Mutating a nanobody against a Ramlibacter RelE/ParE family toxin

The starting design is a nanobody (VHH) modelled with its CDR3 along the target's N-terminal strand and its CDR2 against a neighbouring helix. The target is a RelE/ParE family toxin from a Ramlibacter type II toxin-antitoxin system.

Target sequence: MSRVRLDAAARAEFLHEVLYYETVQRGLGRKFRESIDTAVERLLRVPDSGRPEDLDCRRIRVEGFPFSLVYRVEARETVIYAVRNDARQPGYWLERAK

Starting design: QVQLVESGGGSVQAGGSLRLSCAASGSISDFIVVGWFRQAPGKEREGVAALRVLGGTTYYANSVKGRFTVSLDNAKNTVYLQMNSLKPEDTALYYCAAVEDWVLRVLAPESYDYWGQGTQVTVSA

In silico complex, binder last:
């Protein structure tokens, strides 16, 4: 597995949260980005480590922030379908993974 | 449609320096990795240097370590390749490339989706 892609909706979530955290505190958006990068590096190396979710997806935590990445390992890439705030309704991302 | 445009190529004698620029038509911050590649006549395109836009981590081919430096200027939306101590074997068409995904092999051409047209670097003995 050599590539991890953000689904378009997940990319929008990611960029929104980076901007949000930077408004909370200068530099916090950068720390959020770094925590996402660290989580994705784990997906590149150990794609099966996440907790099972619906539609053959898995979920891993973003260290230091109340977020999880929801992803699915597919034939030639891994796709992140959500950069999910842990307070969001379970399954709000399901239509993205269909 | 993001376009990447390289500039700064030219001819230089061995031991000299050049700085290449890669300007993006969209925001460079939309990319995860930006890389520099080169292709000499009769050879395959090879990775030279790459930079993770998030966090700034850099990667270099062994043949250029200590001589080349990749850097990012966010304000100018531009990635640079500073090439020092140039050798005749550095002669090649140099390309800027970028990708919006995380990739395992940042110096592999197949990892990249966006490519510039290339700028020629010629190093004479």
């Amino acid at each position: 597995m050599s590539r991890v892609r953000l689904d378009a909706a997940a990319r929008a979530e990611f960029l929104h949260e980076v901007l949000y955290y930077e408004t909370v505190q200068r530099g916090l958006g950068r720390k959020f980005r770094e925590s996402i990068d660290t989580a994705v590096e784990r997906l590149l190396r150990v794609p099966d480590s996440g907790r099972p979710e619906d539609l053959d997806c898995r979920r891993i935590r973003v260290e230091g922030f109340p977020f999880s990445l929801v992803y699915r390992v597919e034939a030639r890439e891994t796709v992140i379908y959500a950069v999910r705030n842990d307070a969001r309704q379970p399954g709000y991302w399901l239509e993205r993974a269909k | 449609q993001v376009q990447l445009v390289e500039s700064g190529g030219g001819s230089v004698q061995a031991g000299g320096s050049l700085r290449l620029s890669c300007a993006a038509s969209g925001s460079i911050s939309d990319f995860i990795v930006v890389g520099w590649f080169r292709q000499a006549p009769g050879k395959e395109r090879e990775g030279v240097a790459a930079l993770r836009v998030l966090g700034g981590t850099t990667y270099y081919a062994n043949s250029v370590k200590g001589r080349f430096t990749v850097s990012l200027d966010n304000a100018k939306n531009t990635v640079y390749l500073q090439m020092n101590s140039l050798k005749p074997e550095d002669t090649a068409l140099y390309y800027c490339a970028a990708v919006e995904d995380w990739v395992l092999r940042v110096l592999a051409p197949e990892s990249y989706d966006y490519w510039g047209q290339g700028t020629q670097v010629t190093v004479s003995a």

Numbering runs sequentially along each chain, not by an antibody scheme. In CDR3, Trp102 and Leu104 pair their backbones with target Val4 and Ser2, while Asp101 and Asp113 form salt bridges with target Arg3. In CDR2, Arg52 reaches target Glu41 and Leu54 rests on target Arg33. Every structure here, like every gain, loss or neutral effect, is a computational estimate rather than a measurement.

1. R52Q replaces the CDR2 arginine that forms a salt bridge with target Glu41. Predicted affinity decreases, and the starting design remains the current lead. Gln52 only grazes target Asp37, so the shorter side chain probably lacks the reach to engage the helix.

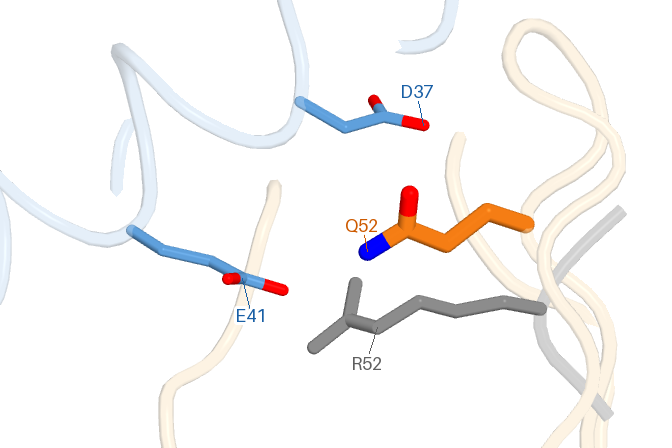
R52Q is shown near target Asp37 and Glu41, with the old side chain gray, the new one orange and target residues blue. Here and below, any dashes link polar atoms that lie close in one sampled model; a bond that most other predictions lack is treated as absent in the text.

2. V99E puts an acid in CDR3 where valine just brushes target Arg3. The mutation is predicted to impair binding and is dropped. Glu99 forms a salt bridge with Arg3, but binder Asp113 loses its own, and binder Glu100 loses a backbone hydrogen bond to target Arg11. The new pairing seems to displace existing ones.

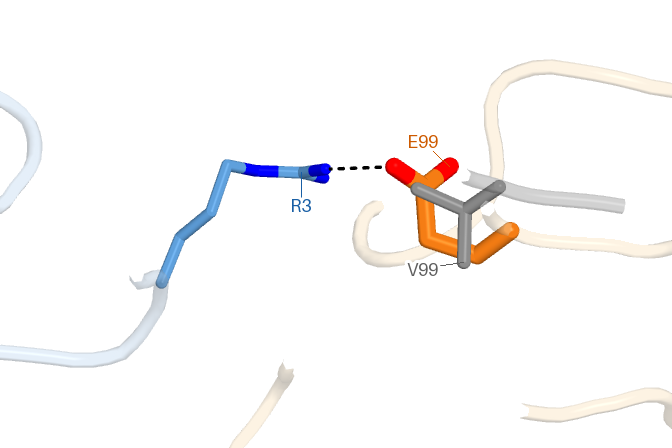
V99E is shown beside target Arg3.

3. D101N neutralizes a CDR3 aspartate that lies against target Arg3 and Arg5, forms salt bridges with Arg3 and Arg11, and sits near Glu77. Predicted affinity increases, making this variant the current lead. Asn101 still contacts Arg3, and binder Asp30 now pairs with Arg11, although binder Glu100, Trp102 and Val103 give up some contact. Relief of repulsion from target Glu77 plausibly outweighs those losses.

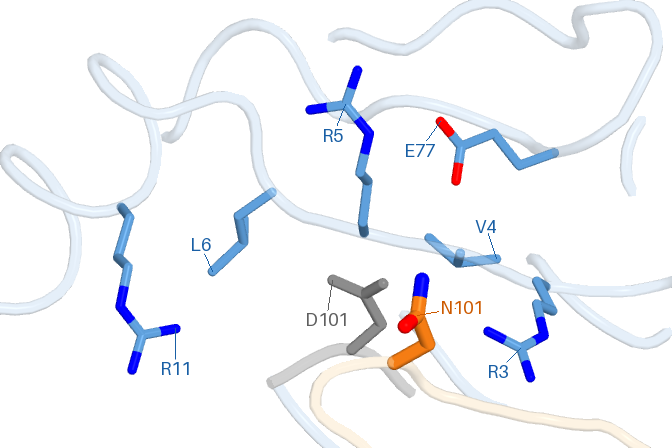
D101N is shown among target Arg3, Arg5, Arg11 and Glu77.

4. W102F shrinks the CDR3 aromatic that covers target Val4, Leu6, Val40 and Leu44 and hydrogen-bonds to Asp37. It is predicted to destabilize the complex severely, so tryptophan stays. No reliable bound structure emerges. Phenylalanine presumably fills the hydrophobic patch between strand and helix less well, and it lacks the indole NH donor.

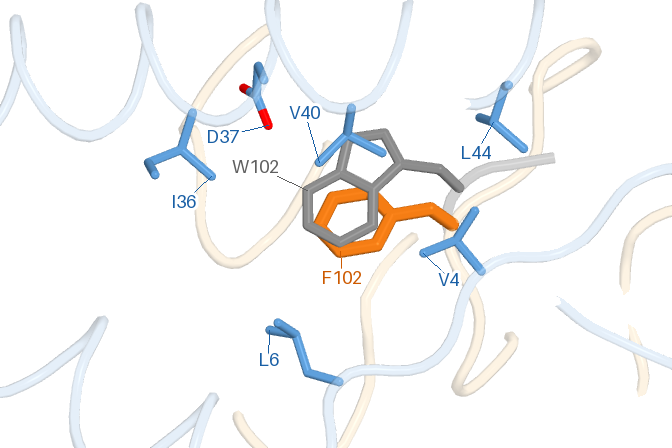
W102F is shown with target Val4, Leu6, Asp37, Val40 and Leu44.

5. L54V shortens a CDR2 leucine touching target Phe14, Arg33 and Asp37. Predicted affinity is about the same, and the current lead stands. Val54 loses Phe14 but keeps Arg33 and Asp37, adding a backbone hydrogen bond to Arg33 that may compensate.

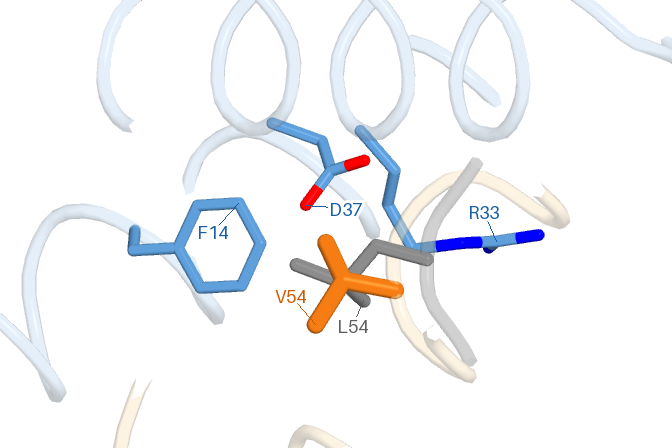
L54V is shown against target Phe14, Arg33 and Asp37.

6. S111P alters a CDR3 serine that makes a backbone hydrogen bond to target Arg3. The variant is predicted to bind far more weakly and is discarded. Its placement on the target is uncertain. Proline restricts the backbone and removes its NH, which may disturb the shape of CDR3.

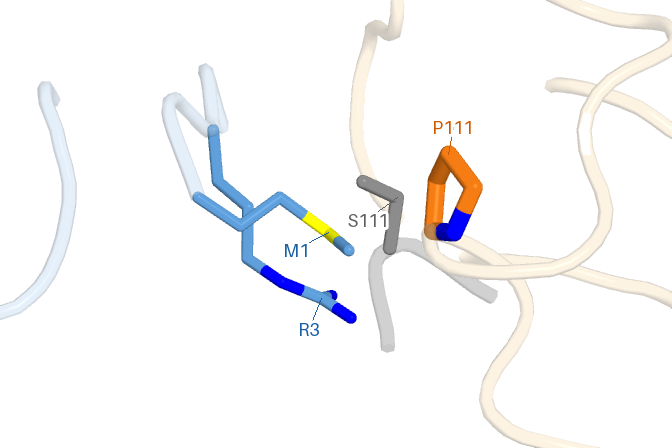
S111P is shown near target Met1 and Arg3.

7. L104Y introduces an aromatic ring where the CDR3 leucine nestles against target Ser2 and pairs with its backbone. The mutation is predicted to be harmful and is not kept. Tyr104 preserves the backbone hydrogen bond but loses the packing, suggesting that a bulky ring fits poorly at this end of the strand.

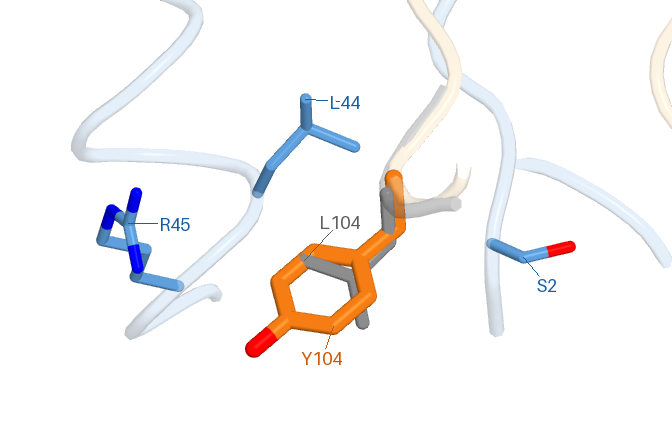
L104Y is shown with target Ser2, Leu44 and Arg45.

8. R52F replaces the arginine that, in the current lead, lies across target Asp37 and Glu41 and forms a salt bridge with Asp37. Predicted affinity decreases sharply, and arginine is retained. There is no dependable model of the new contacts. A likely cost is placing a wholly nonpolar ring against carboxylates that need polar partners.

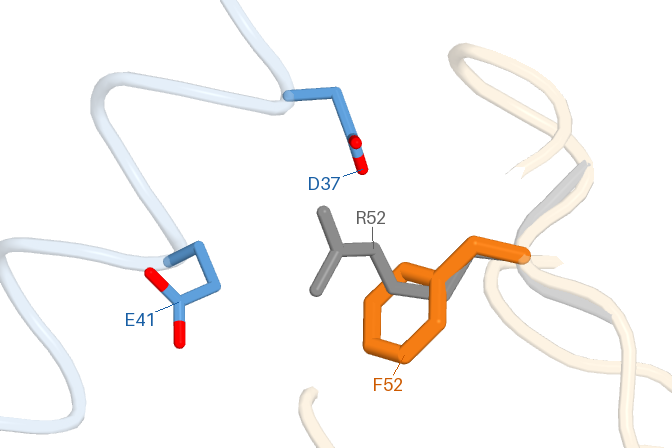
The R52F variant is laid onto the earlier design's pose beside target Asp37 and Glu41.

9. G55L adds a side chain to a CDR2 glycine that skims target Glu34 and Asp37. The variant is predicted to bind more weakly and is set aside. Leu55 contacts target Arg33 and Asp37, but binder Trp102 loses its packing against target Val4. The added bulk may shift how the nanobody sits.

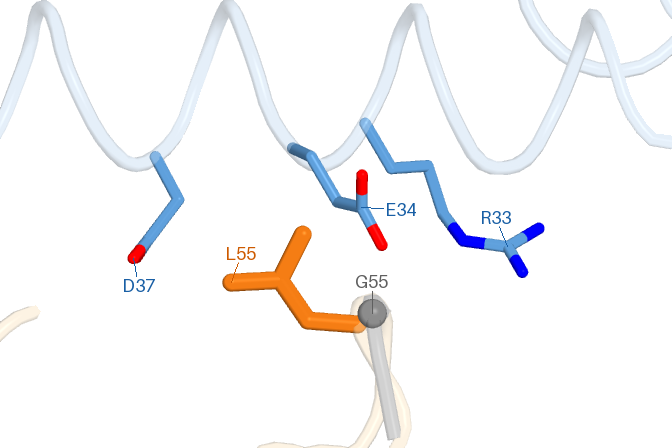
G55L is shown near target Arg33, Glu34 and Asp37, with the old binder laid onto the new pose.

10. L54E puts a charge where the CDR2 leucine meets target Phe14, Arg33 and Asp37. It is predicted to impair binding greatly, so leucine stays. The variant cannot be placed with confidence. Despite the nearby arginine, a carboxylate is probably ill suited to a site bordered by target Phe14, Glu34 and Asp37.

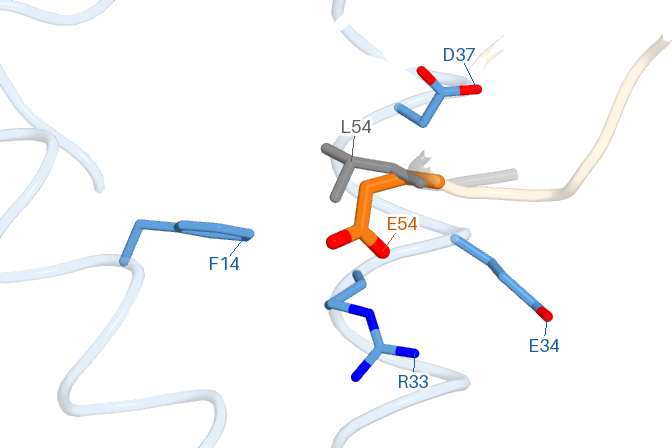
The L54E variant is laid onto the earlier design's pose with target Phe14, Arg33, Glu34 and Asp37.

11. L104D swaps the CDR3 leucine lying against target Ser2 for a small acid. The variant is predicted to bind more tightly and becomes the current lead, with D101N retained. Asp104 keeps the backbone pairing, contacts target Met1 and Ser2, and adds hydrogen bonds to Ser2. Binder Asn101 gains a hydrogen bond to target Arg3 as binder Ser111 loses its own. A short hydrogen-bond acceptor appears to suit the target's N-terminus.

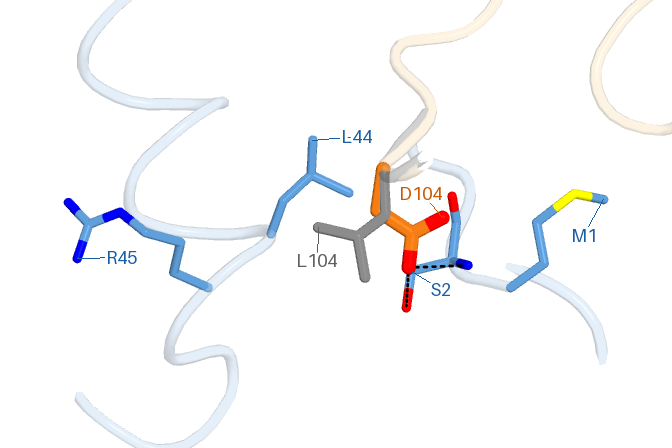
L104D is shown with target Met1, Ser2, Leu44 and Arg45.

12. S29F enlarges a CDR1 serine that has no consistent contact with the target. The mutation is predicted to be harmless but brings no clear gain, and it is not carried forward. Phe29 reaches target Arg33, a contact that may be too peripheral to matter.

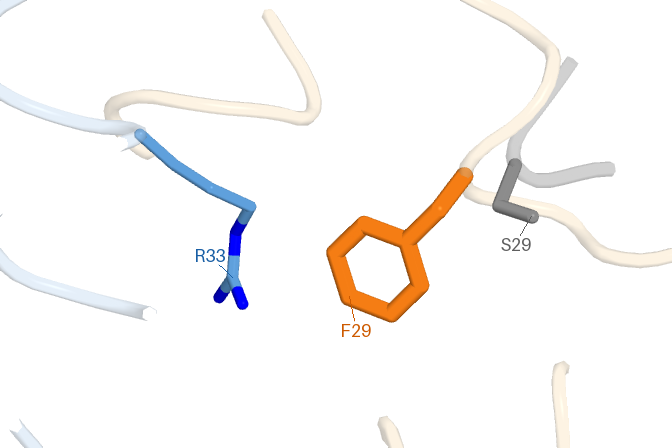
S29F is shown beside target Arg33.

13. S111R places a long, positive side chain where the CDR3 serine now only grazes target Met1 and Arg3. Predicted affinity hardly changes, and serine stays. Arg111 brushes target Ser2 and Arg3, while binder Asp104 loses its Met1 contact and its added hydrogen bond to the Ser2 backbone. The side chain at 111 seems to contribute little.

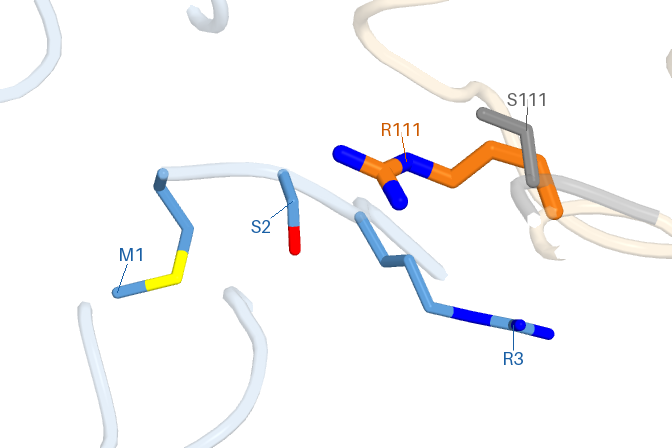
S111R is shown near target Met1, Ser2 and Arg3.

14. G55N gives a polar side chain to the CDR2 glycine lightly touching target Glu34 and Asp37. It is predicted to destabilize the complex and is dropped. Asn55 hydrogen-bonds to Asp37 and binder Trp102 gains contact with target Leu44, but binder Arg52 loses its salt bridge and packing on the helix. As with leucine, a side chain here appears to cost more elsewhere than it gains locally.

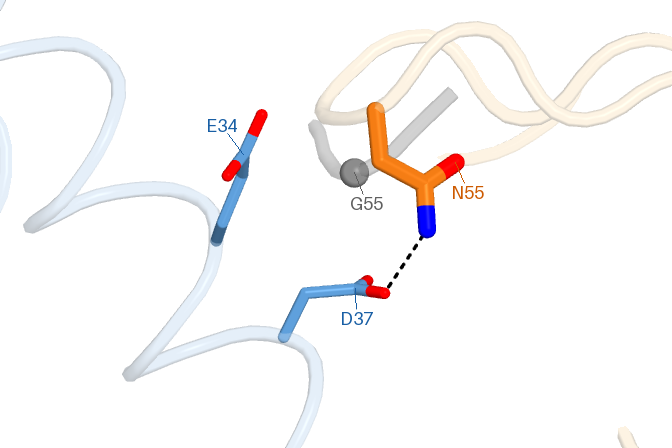
G55N is shown beside target Glu34 and Asp37.

15. E110D shortens the CDR3 glutamate resting on target Met1. The predicted effect is neutral, leaving the current lead in place. Asp110 keeps the same contact, which suggests that either length of acid serves.

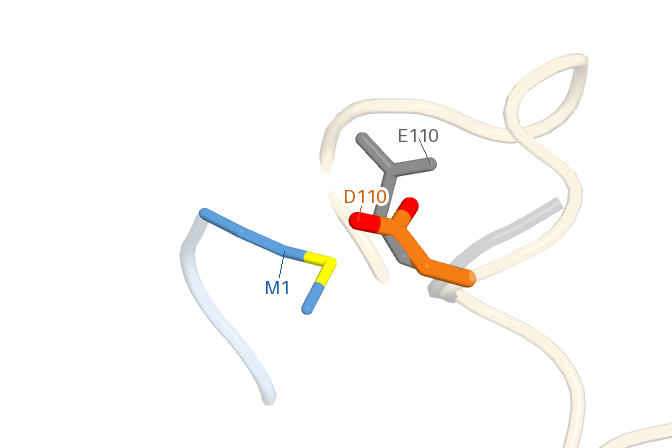
E110D is shown next to target Met1.

16. R52Y substitutes tyrosine for the CDR2 arginine that spans target Asp37 and Glu41 and pairs with the charge of Asp37. The mutation is predicted to improve binding and joins the current lead. Tyr52 lies against both acids without a salt bridge. Binder Ser29, Leu54 and Thr57 gain backbone hydrogen bonds to target Arg11, Arg33 and Asp37, respectively, while Leu54 loses its Asp37 contact. The contrast with phenylalanine suggests that the hydroxyl makes a ring acceptable on this acidic surface, although no hydrogen bond from it is evident and R52F is assessed in a design without L104D.

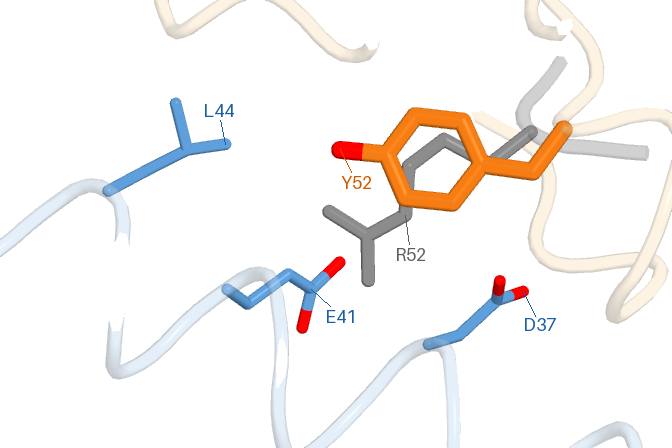
R52Y is shown with target Asp37, Glu41 and Leu44.

The best design overall is R52Y+D101N+L104D. It is predicted to bind far more tightly than the starting design, and its interface is modelled with confidence.

Final design: QVQLVESGGGSVQAGGSLRLSCAASGSISDFIVVGWFRQAPGKEREGVAALYVLGGTTYYANSVKGRFTVSLDNAKNTVYLQMNSLKPEDTALYYCAAVENWVDRVLAPESYDYWGQGTQVTVSA

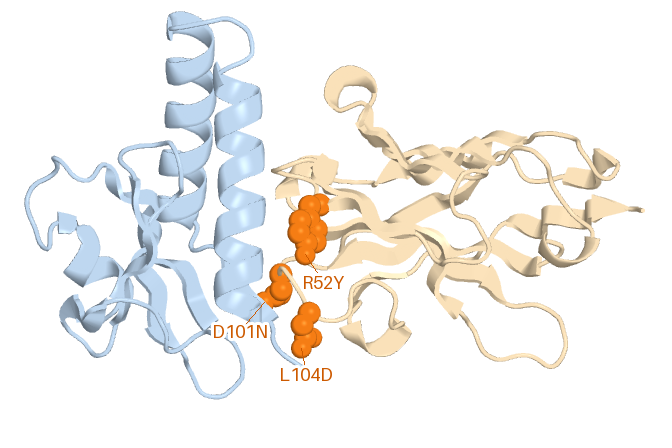
The final complex is shown with the target pale blue, the binder pale orange and the side chains of R52Y+D101N+L104D as orange spheres.

Against this target, the predictions favor a CDR3 that pairs its backbone with target Ser2 and Val4 and sets Trp102 on target Val4, Leu6 and Val40. On either side of that tryptophan, they prefer neutral Asn101, which in the final model hydrogen-bonds to target Arg3 and Glu77, and short, polar Asp104 at the target's N-terminus. Binder Asp113 supplies the salt bridge to target Arg3.

Along the helix, the predictions favor a long side chain with a polar tip at binder position 52, tyrosine ahead of arginine, together with leucine or valine at 54 and glycine at 55. They disfavor phenylalanine at 52 or 102, glutamine at 52, glutamate at 54 or 99, tyrosine at 104 and proline at 111, and they give little reason to add a contact that displaces a well-placed neighbour.